A surface crowded with carboxylates is awkward to bind, because each one that is buried gives up water and needs a hydrogen bond or a positive charge in return. This site on FaeA-like protein mixes such groups with small nonpolar patches and exposed backbone. The structures and binding outcomes described here are all computed predictions, not measurements.

Target: MGEDSKPGPTPRVSDDEIIDLFRDTDDPVLSTAEVAEQVPLKRRATYNRLRSLADEGRLESKQIGGRNTVWWLAESEKLQPQSFVE

Starting antibody Fv: VH: QVQLQESGPGLVKPSETLSLTCTVSGYSISGGYAWGWIRQPPGKGLEWIGSINRSQSTYYNPSLKTRVTISVDTSKNQFSLKLSSVTAADTAVYYCARLIRGLGLRRRRGEKPSDIWGQGTMVTVSS VL: QSALTQPPSASGSPGQSVTISCTGTSSDDGNWKFLSWYQQHPGKAPKLMIYEVSKRASGVPDRFSGSKSGNTASLTVSGLQAEDEADYYCSSRLFLSTWVFGGGTKLTVL

Numbering is sequential along each chain rather than by an antibody scheme. Binder residues carry VH or VL, and all others belong to the target.

At the start, CDR-H2 meets the target's acidic stretch from E17 to D26, while CDR-H3 arginines pair with D24, D26, D27 and E34. CDR-L1 lies against A36 to V39, and CDR-L3 reaches V13, E17 and Q38. Each mutant is compared with the template, meaning the best design so far. Contacts can vary between models even where no swap is made.

## Mutant 1: VL N31E

VL N31E, in CDR-L1, is predicted to improve binding and joins the template. Neither the asparagine nor the glutamate holds a consistent contact with the target here, so the contacts do not explain the gain. Longer-range attraction to nearby target R12 is one possibility.

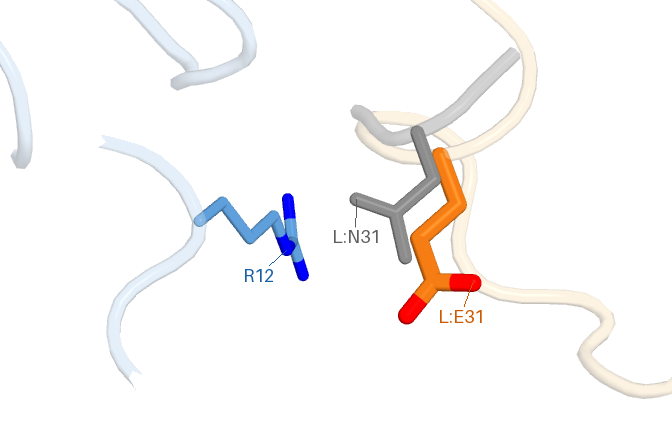
VL N31E beside target R12, with the old binder overlaid on the new pose, the old side chain gray, the new one orange and the target residue blue. These views use one predicted model apiece and draw its polar contacts as dashes; the text counts only contacts that most of the models share.

## Mutant 2: VH L103R

With VH L103R, in CDR-H3, predicted affinity stays about where it was, and the template is unchanged. The leucine's packing against target L21 disappears and the binder shifts, but the backbone hydrogen bond to Q38 survives. That bond needs no particular side chain, which may explain the tolerance.

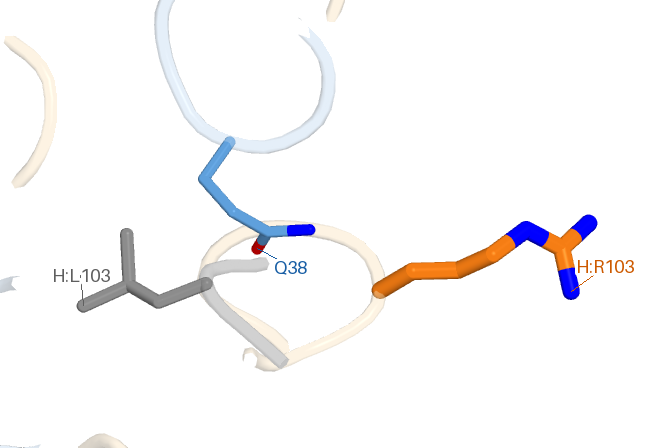
VH L103R with target Q38, the old binder overlaid on the new pose.

## Mutant 3: VH R54H

In the CDR-H2 mutant VH R54H, modelled recognition of the target is poorer. Arginine forms a salt bridge with target D26 and a hydrogen bond to the D24 backbone. Histidine still rests against D24 but makes neither bond, presumably because it is shorter and mostly uncharged.

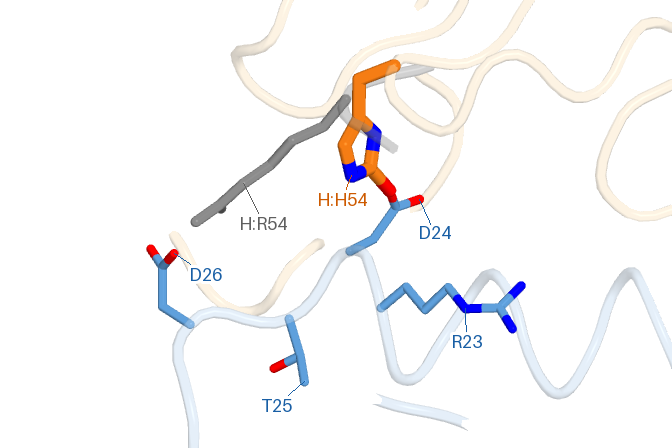
VH R54H with target R23, D24, T25 and D26.

## Mutant 4: VH N53D

The prediction places VH N53D, in CDR-H2, below the template. A neutral amide lying against target D24 becomes a carboxylate close to D20, and repulsion is the likely trouble. The binder moves, and VH R54 loses its hold on D24 and D26. New salt bridges from CDR-H3 apparently fail to compensate.

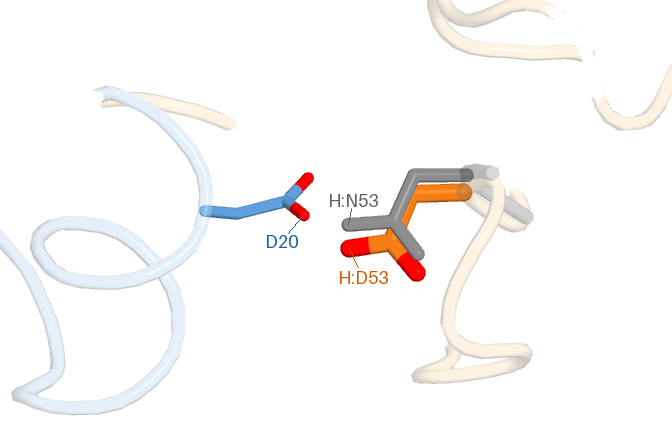
VH N53D with target D20, the old binder overlaid on the new pose.

## Mutant 5: VH R54G + VL L96V

VH R54G + VL L96V, in CDR-H2 and CDR-L3, is expected to perform worse than the template. The pose changes, and glycine only grazes target D24, with no bridge to D26. Valine touches V13, E17 and V39 but lacks the leucine's backbone bond to E17. Given VH R54H, the missing arginine is a plausible cause, though the valine's share is unknown.

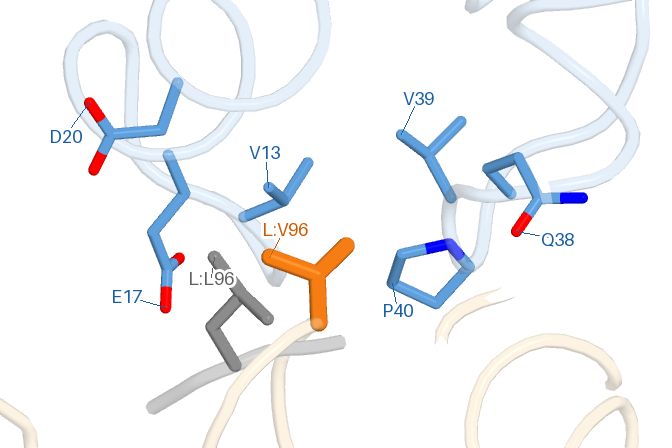
VL L96V among target V13, E17, D20 and Q38 to P40.

## Mutant 6: VH R101S + VL G30Y

Following VH R101S + VL G30Y, in CDR-H3 and CDR-L1, the complex shows essentially unchanged predicted binding, and neither swap is kept. Serine gives up only a glancing contact with target D24. Where glycine brushed P40, tyrosine lies against R12, P40, L41 and K42. Both swaps may be neutral, or their effects may cancel.

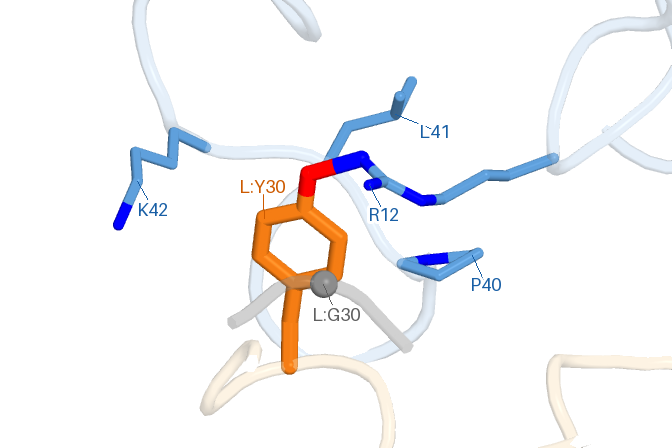
VL G30Y with target R12, P40, L41 and K42.

## Mutant 7: VL F95H

VL F95H, in CDR-L3, probably makes no difference to modelled binding, so the template stands. Phenylalanine packs against target V13 and E17, whereas histidine hydrogen-bonds to the R12 backbone. VL R93 and VL L94 gain backbone bonds to R12, and VL L96 takes over at V13. The new contacts seem to balance the lost packing.

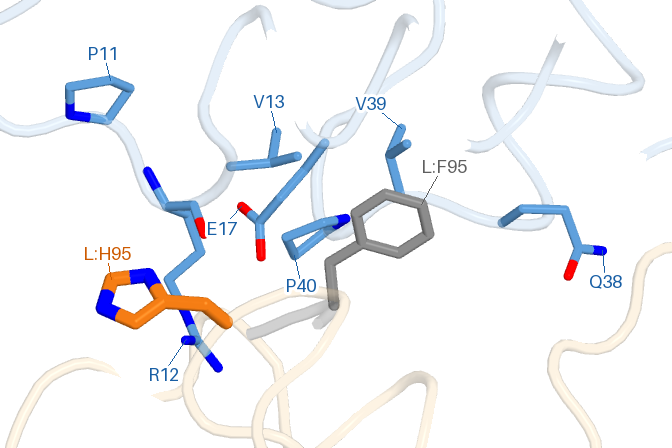
VL F95H among target P11 to V13, E17 and Q38 to P40.

## Mutant 8: VL F95Y

With VL F95Y, computed affinity holds roughly steady, and the swap is left behind. The ring exchanges target V13 and E17 for R12, while VL L96 again covers V13. CDR-L3 appears able to redistribute its contacts around different aromatic rings.

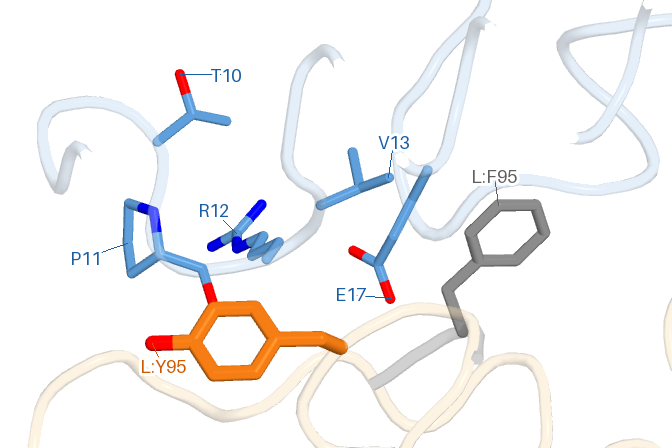
VL F95Y with target T10 to V13 and E17, the old binder overlaid on the new pose.

## Mutant 9: VL L96Y

In the CDR-L3 mutant VL L96Y, predicted recognition is better, and this becomes the template. Tyrosine keeps the leucine's packing and backbone bond at target E17, then extends along the helix to touch D20 and hydrogen-bond to D24. A long ring tipped with a donor seems well suited to this row of carboxylates. VL E31 also now forms a salt bridge with R12.

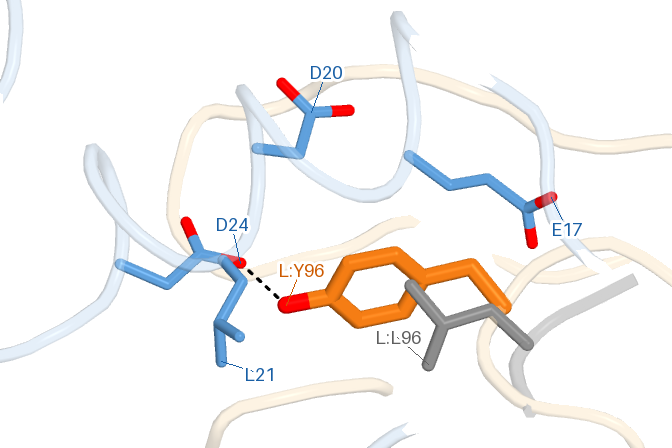
VL L96Y with target E17, D20, L21 and D24.

## Mutant 10: VH R106Y + VL S97K

Modelling ranks VH R106Y + VL S97K, in CDR-H3 and CDR-L3, below the template. The arginine only skims target D27, and tyrosine finds no lasting partner. Serine bonds to E17 through both side chain and backbone; lysine loses these bonds and reaches the R12 backbone instead. VL Y96 also lets go of E17. That disruption could be costly, but either swap may be responsible.

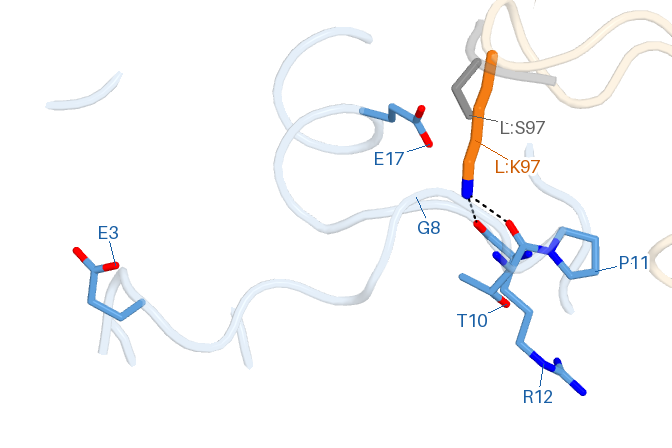
VL S97K with target E3, G8, T10 to R12 and E17.

## Mutant 11: VH R106T

Against the target, the CDR-H3 mutant VH R106T is predicted to perform worse than the template. Threonine replaces a faint contact at target D27 with packing against D26, and nearby residues gain packing too, although VH S55 loses a backbone bond to D24. These contacts give no clear explanation. The arginine's charge may help near an acidic surface even without a stable salt bridge.

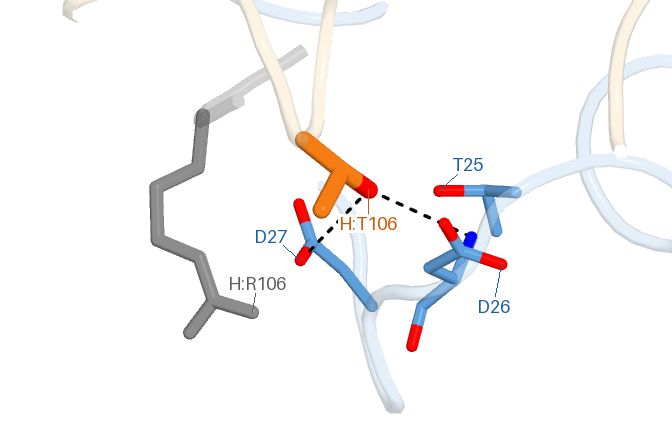
VH R106T with target T25, D26 and D27.

## Mutant 12: VH G102N + VL F34S

Following VH G102N + VL F34S, in CDR-H3 and CDR-L1, computed binding is impaired. Asparagine adds a backbone bond to target Q38 where glycine had no regular contact, but serine abandons the phenylalanine's packing across Q38, V39 and P40. The binder repositions, and VL K33 loses its bond to the V39 backbone. The missing ring is the likelier cause, though this pair cannot establish that.

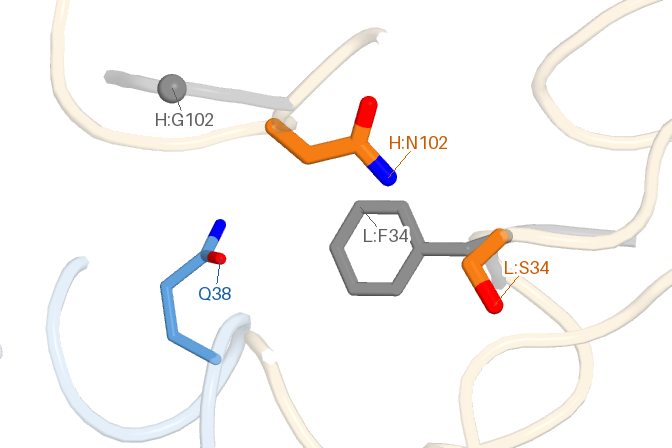
VH G102N + VL F34S with target Q38, the old binder overlaid on the new pose.

## Mutant 13: VL G30I + VL S97H

VL G30I + VL S97H, in CDR-L1 and CDR-L3, is expected to impair binding severely. In the template, the glycine sits lightly against target P40 and the serine bonds to E17. The mutant cannot be placed reliably on the target, so its contacts are unknown and neither swap can be singled out.

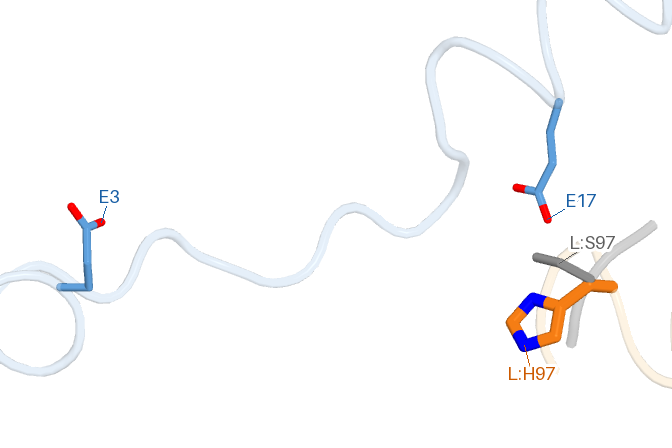
VL S97H with target E3 and E17.

## Mutant 14: VH Q56R + VH G102N

With VH Q56R + VH G102N, in CDR-H2 and CDR-H3, predicted affinity rises, and both swaps enter the template. Arginine rests against target S83, where glutamine hardly reached Q82. Asparagine again supplies a backbone bond to Q38, while VH R107 gains packing at E37 and VH R108 a salt bridge to D27. Added positive charge, a better seated CDR-H3, or both could account for the improvement.

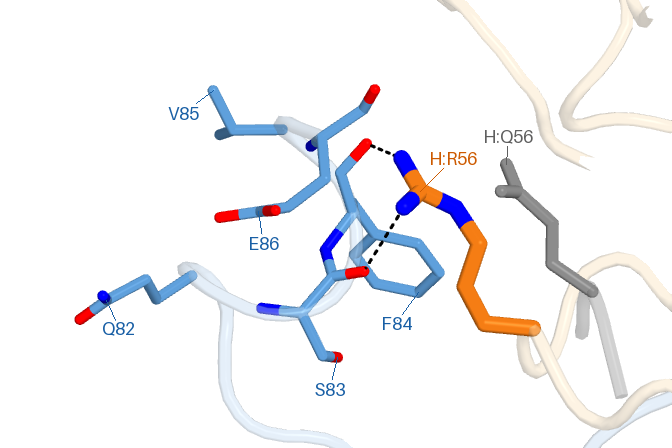
VH Q56R beside target Q82 to E86.

## Mutant 15: VL G30V

The prediction puts VL G30V, in CDR-L1, far below the template. Glycine just brushes target R12 and P40, and valine makes no persistent contact. Yet the binder shifts, VH L103 leaves L21 and L30, and VH R108 loses D27. Since the tyrosine-containing pair is tolerated and the isoleucine-containing pair is not, the problem may be branching next to the loop backbone rather than size.

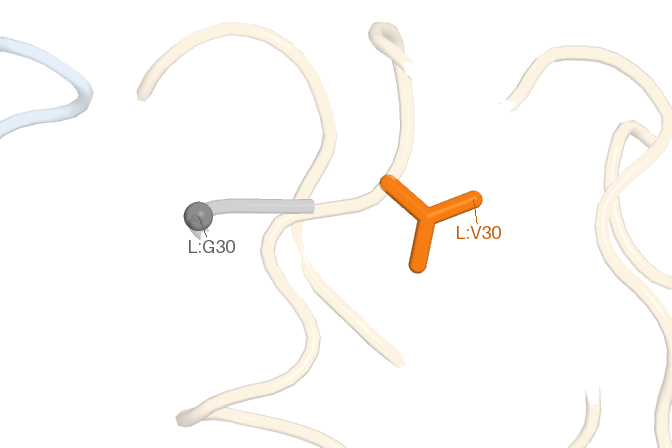
VL G30V, with the old binder overlaid on the new pose and no target residue near enough to draw.

## Mutant 16: VH L103M

The CDR-H3 mutant VH L103M is modelled to perform on par with the template and is not adopted. Methionine preserves the leucine's packing against target L21, T25 and Q38 but misses L30, while VL Y96 gains a bond to the D20 backbone. Together with the arginine result, this suggests a permissive position.

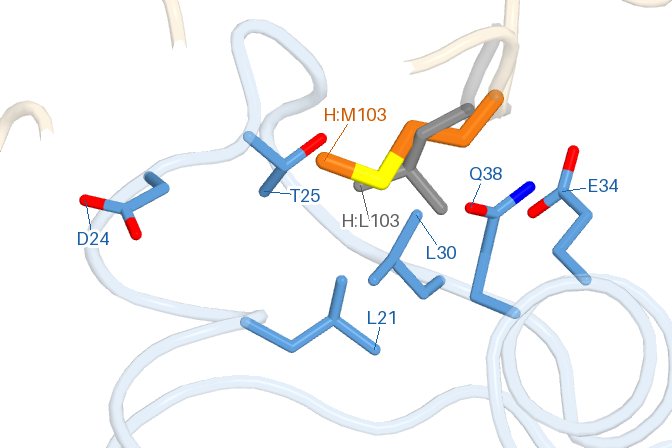
VH L103M among target L21, D24, T25, L30, E34 and Q38.

## Mutant 17: VH N53L

Following VH N53L, in CDR-H2, the complex shows improved predicted binding, and the swap is kept. Leucine surrenders the asparagine's hydrogen bond to target D24 but packs against both D20 and D24. VH R54 gains a bond to the R23 backbone as VH S55 loses one to D24. Read alongside VH N53D, this suggests that uncharged packing suits this spot, perhaps because neighbours already supply the carboxylates with donors.

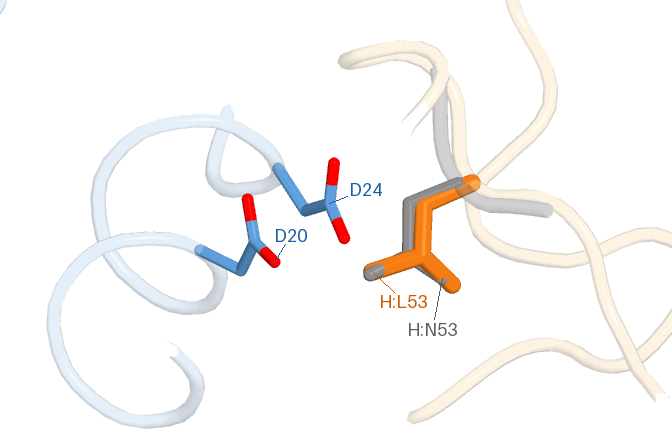
VH N53L with target D20 and D24.

## Mutant 18: VL F34R

VL F34R, in CDR-L1, is predicted to weaken binding, so phenylalanine stays. Arginine hydrogen-bonds to the backbone of target Q38 but does not reproduce the ring's packing over Q38, V39 and P40. VH R54 also loses its bond to the T25 backbone. As with serine, a polar side chain seems a poor cover for this partly nonpolar patch.

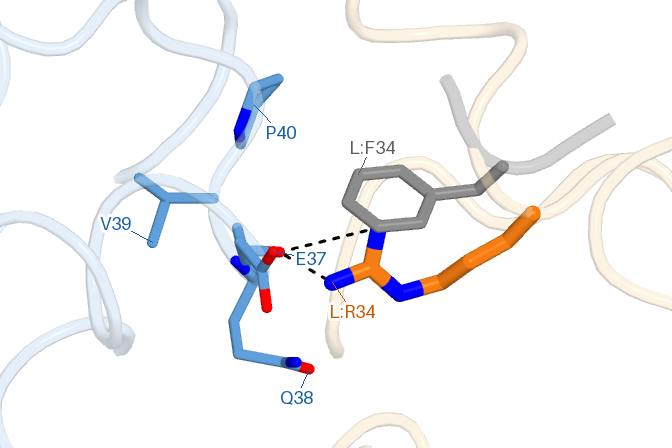
VL F34R with target E37, Q38, V39 and P40.

## What the predictions favor

The best design is mutant 17, which carries VH N53L + VH Q56R + VH G102N + VL N31E + VL L96Y. It is predicted to bind far better than the starting Fv, and its interface is modelled with confidence.

Final Fv: VH: QVQLQESGPGLVKPSETLSLTCTVSGYSISGGYAWGWIRQPPGKGLEWIGSILRSRSTYYNPSLKTRVTISVDTSKNQFSLKLSSVTAADTAVYYCARLIRNLGLRRRRGEKPSDIWGQGTMVTVSS VL: QSALTQPPSASGSPGQSVTISCTGTSSDDGEWKFLSWYQQHPGKAPKLMIYEVSKRASGVPDRFSGSKSGNTASLTVSGLQAEDEADYYCSSRLFYSTWVFGGGTKLTVL

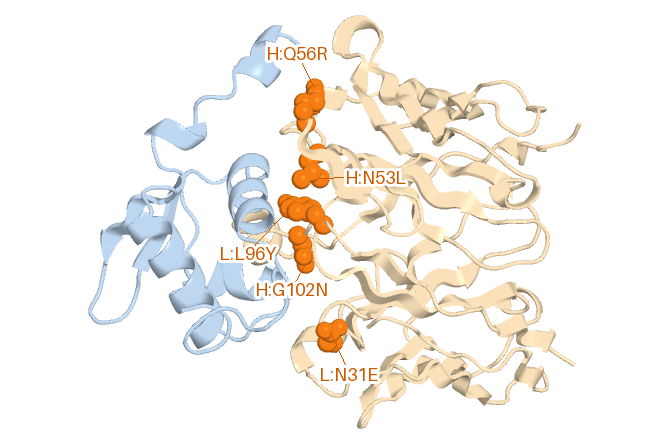
The final complex, with the target pale blue, the binder pale orange and side chains that differ from the start as orange spheres.

Along the target's acidic stretch, the predictions favor hydrogen-bond donors and positive charge: arginine at VH 54 for D26 and the adjacent backbone, tyrosine at VL 96 spanning E17 to D24, and probably serine at VL 97 for E17. VH S55, VH S57 and VH Y59 bond to D20, though none is tested by a swap. Arginine is also preferred at VH 106 despite little direct contact, while VH R56 and VH N102 are supported only as a pair.

Positive charge is not favored everywhere. Leucine suits VH 53, phenylalanine at VL 34 covers Q38 to P40, and glutamate at VL 31 pairs with the basic R12. There is latitude for other aromatic rings at VL 95, and for methionine or arginine at VH 103.

The predictions argue against a carboxylate at VH 53, shorter neutral replacements for VH R54 or VH R106, polar substitutes for VL F34 and, most strongly, a β-branched residue in place of VL G30.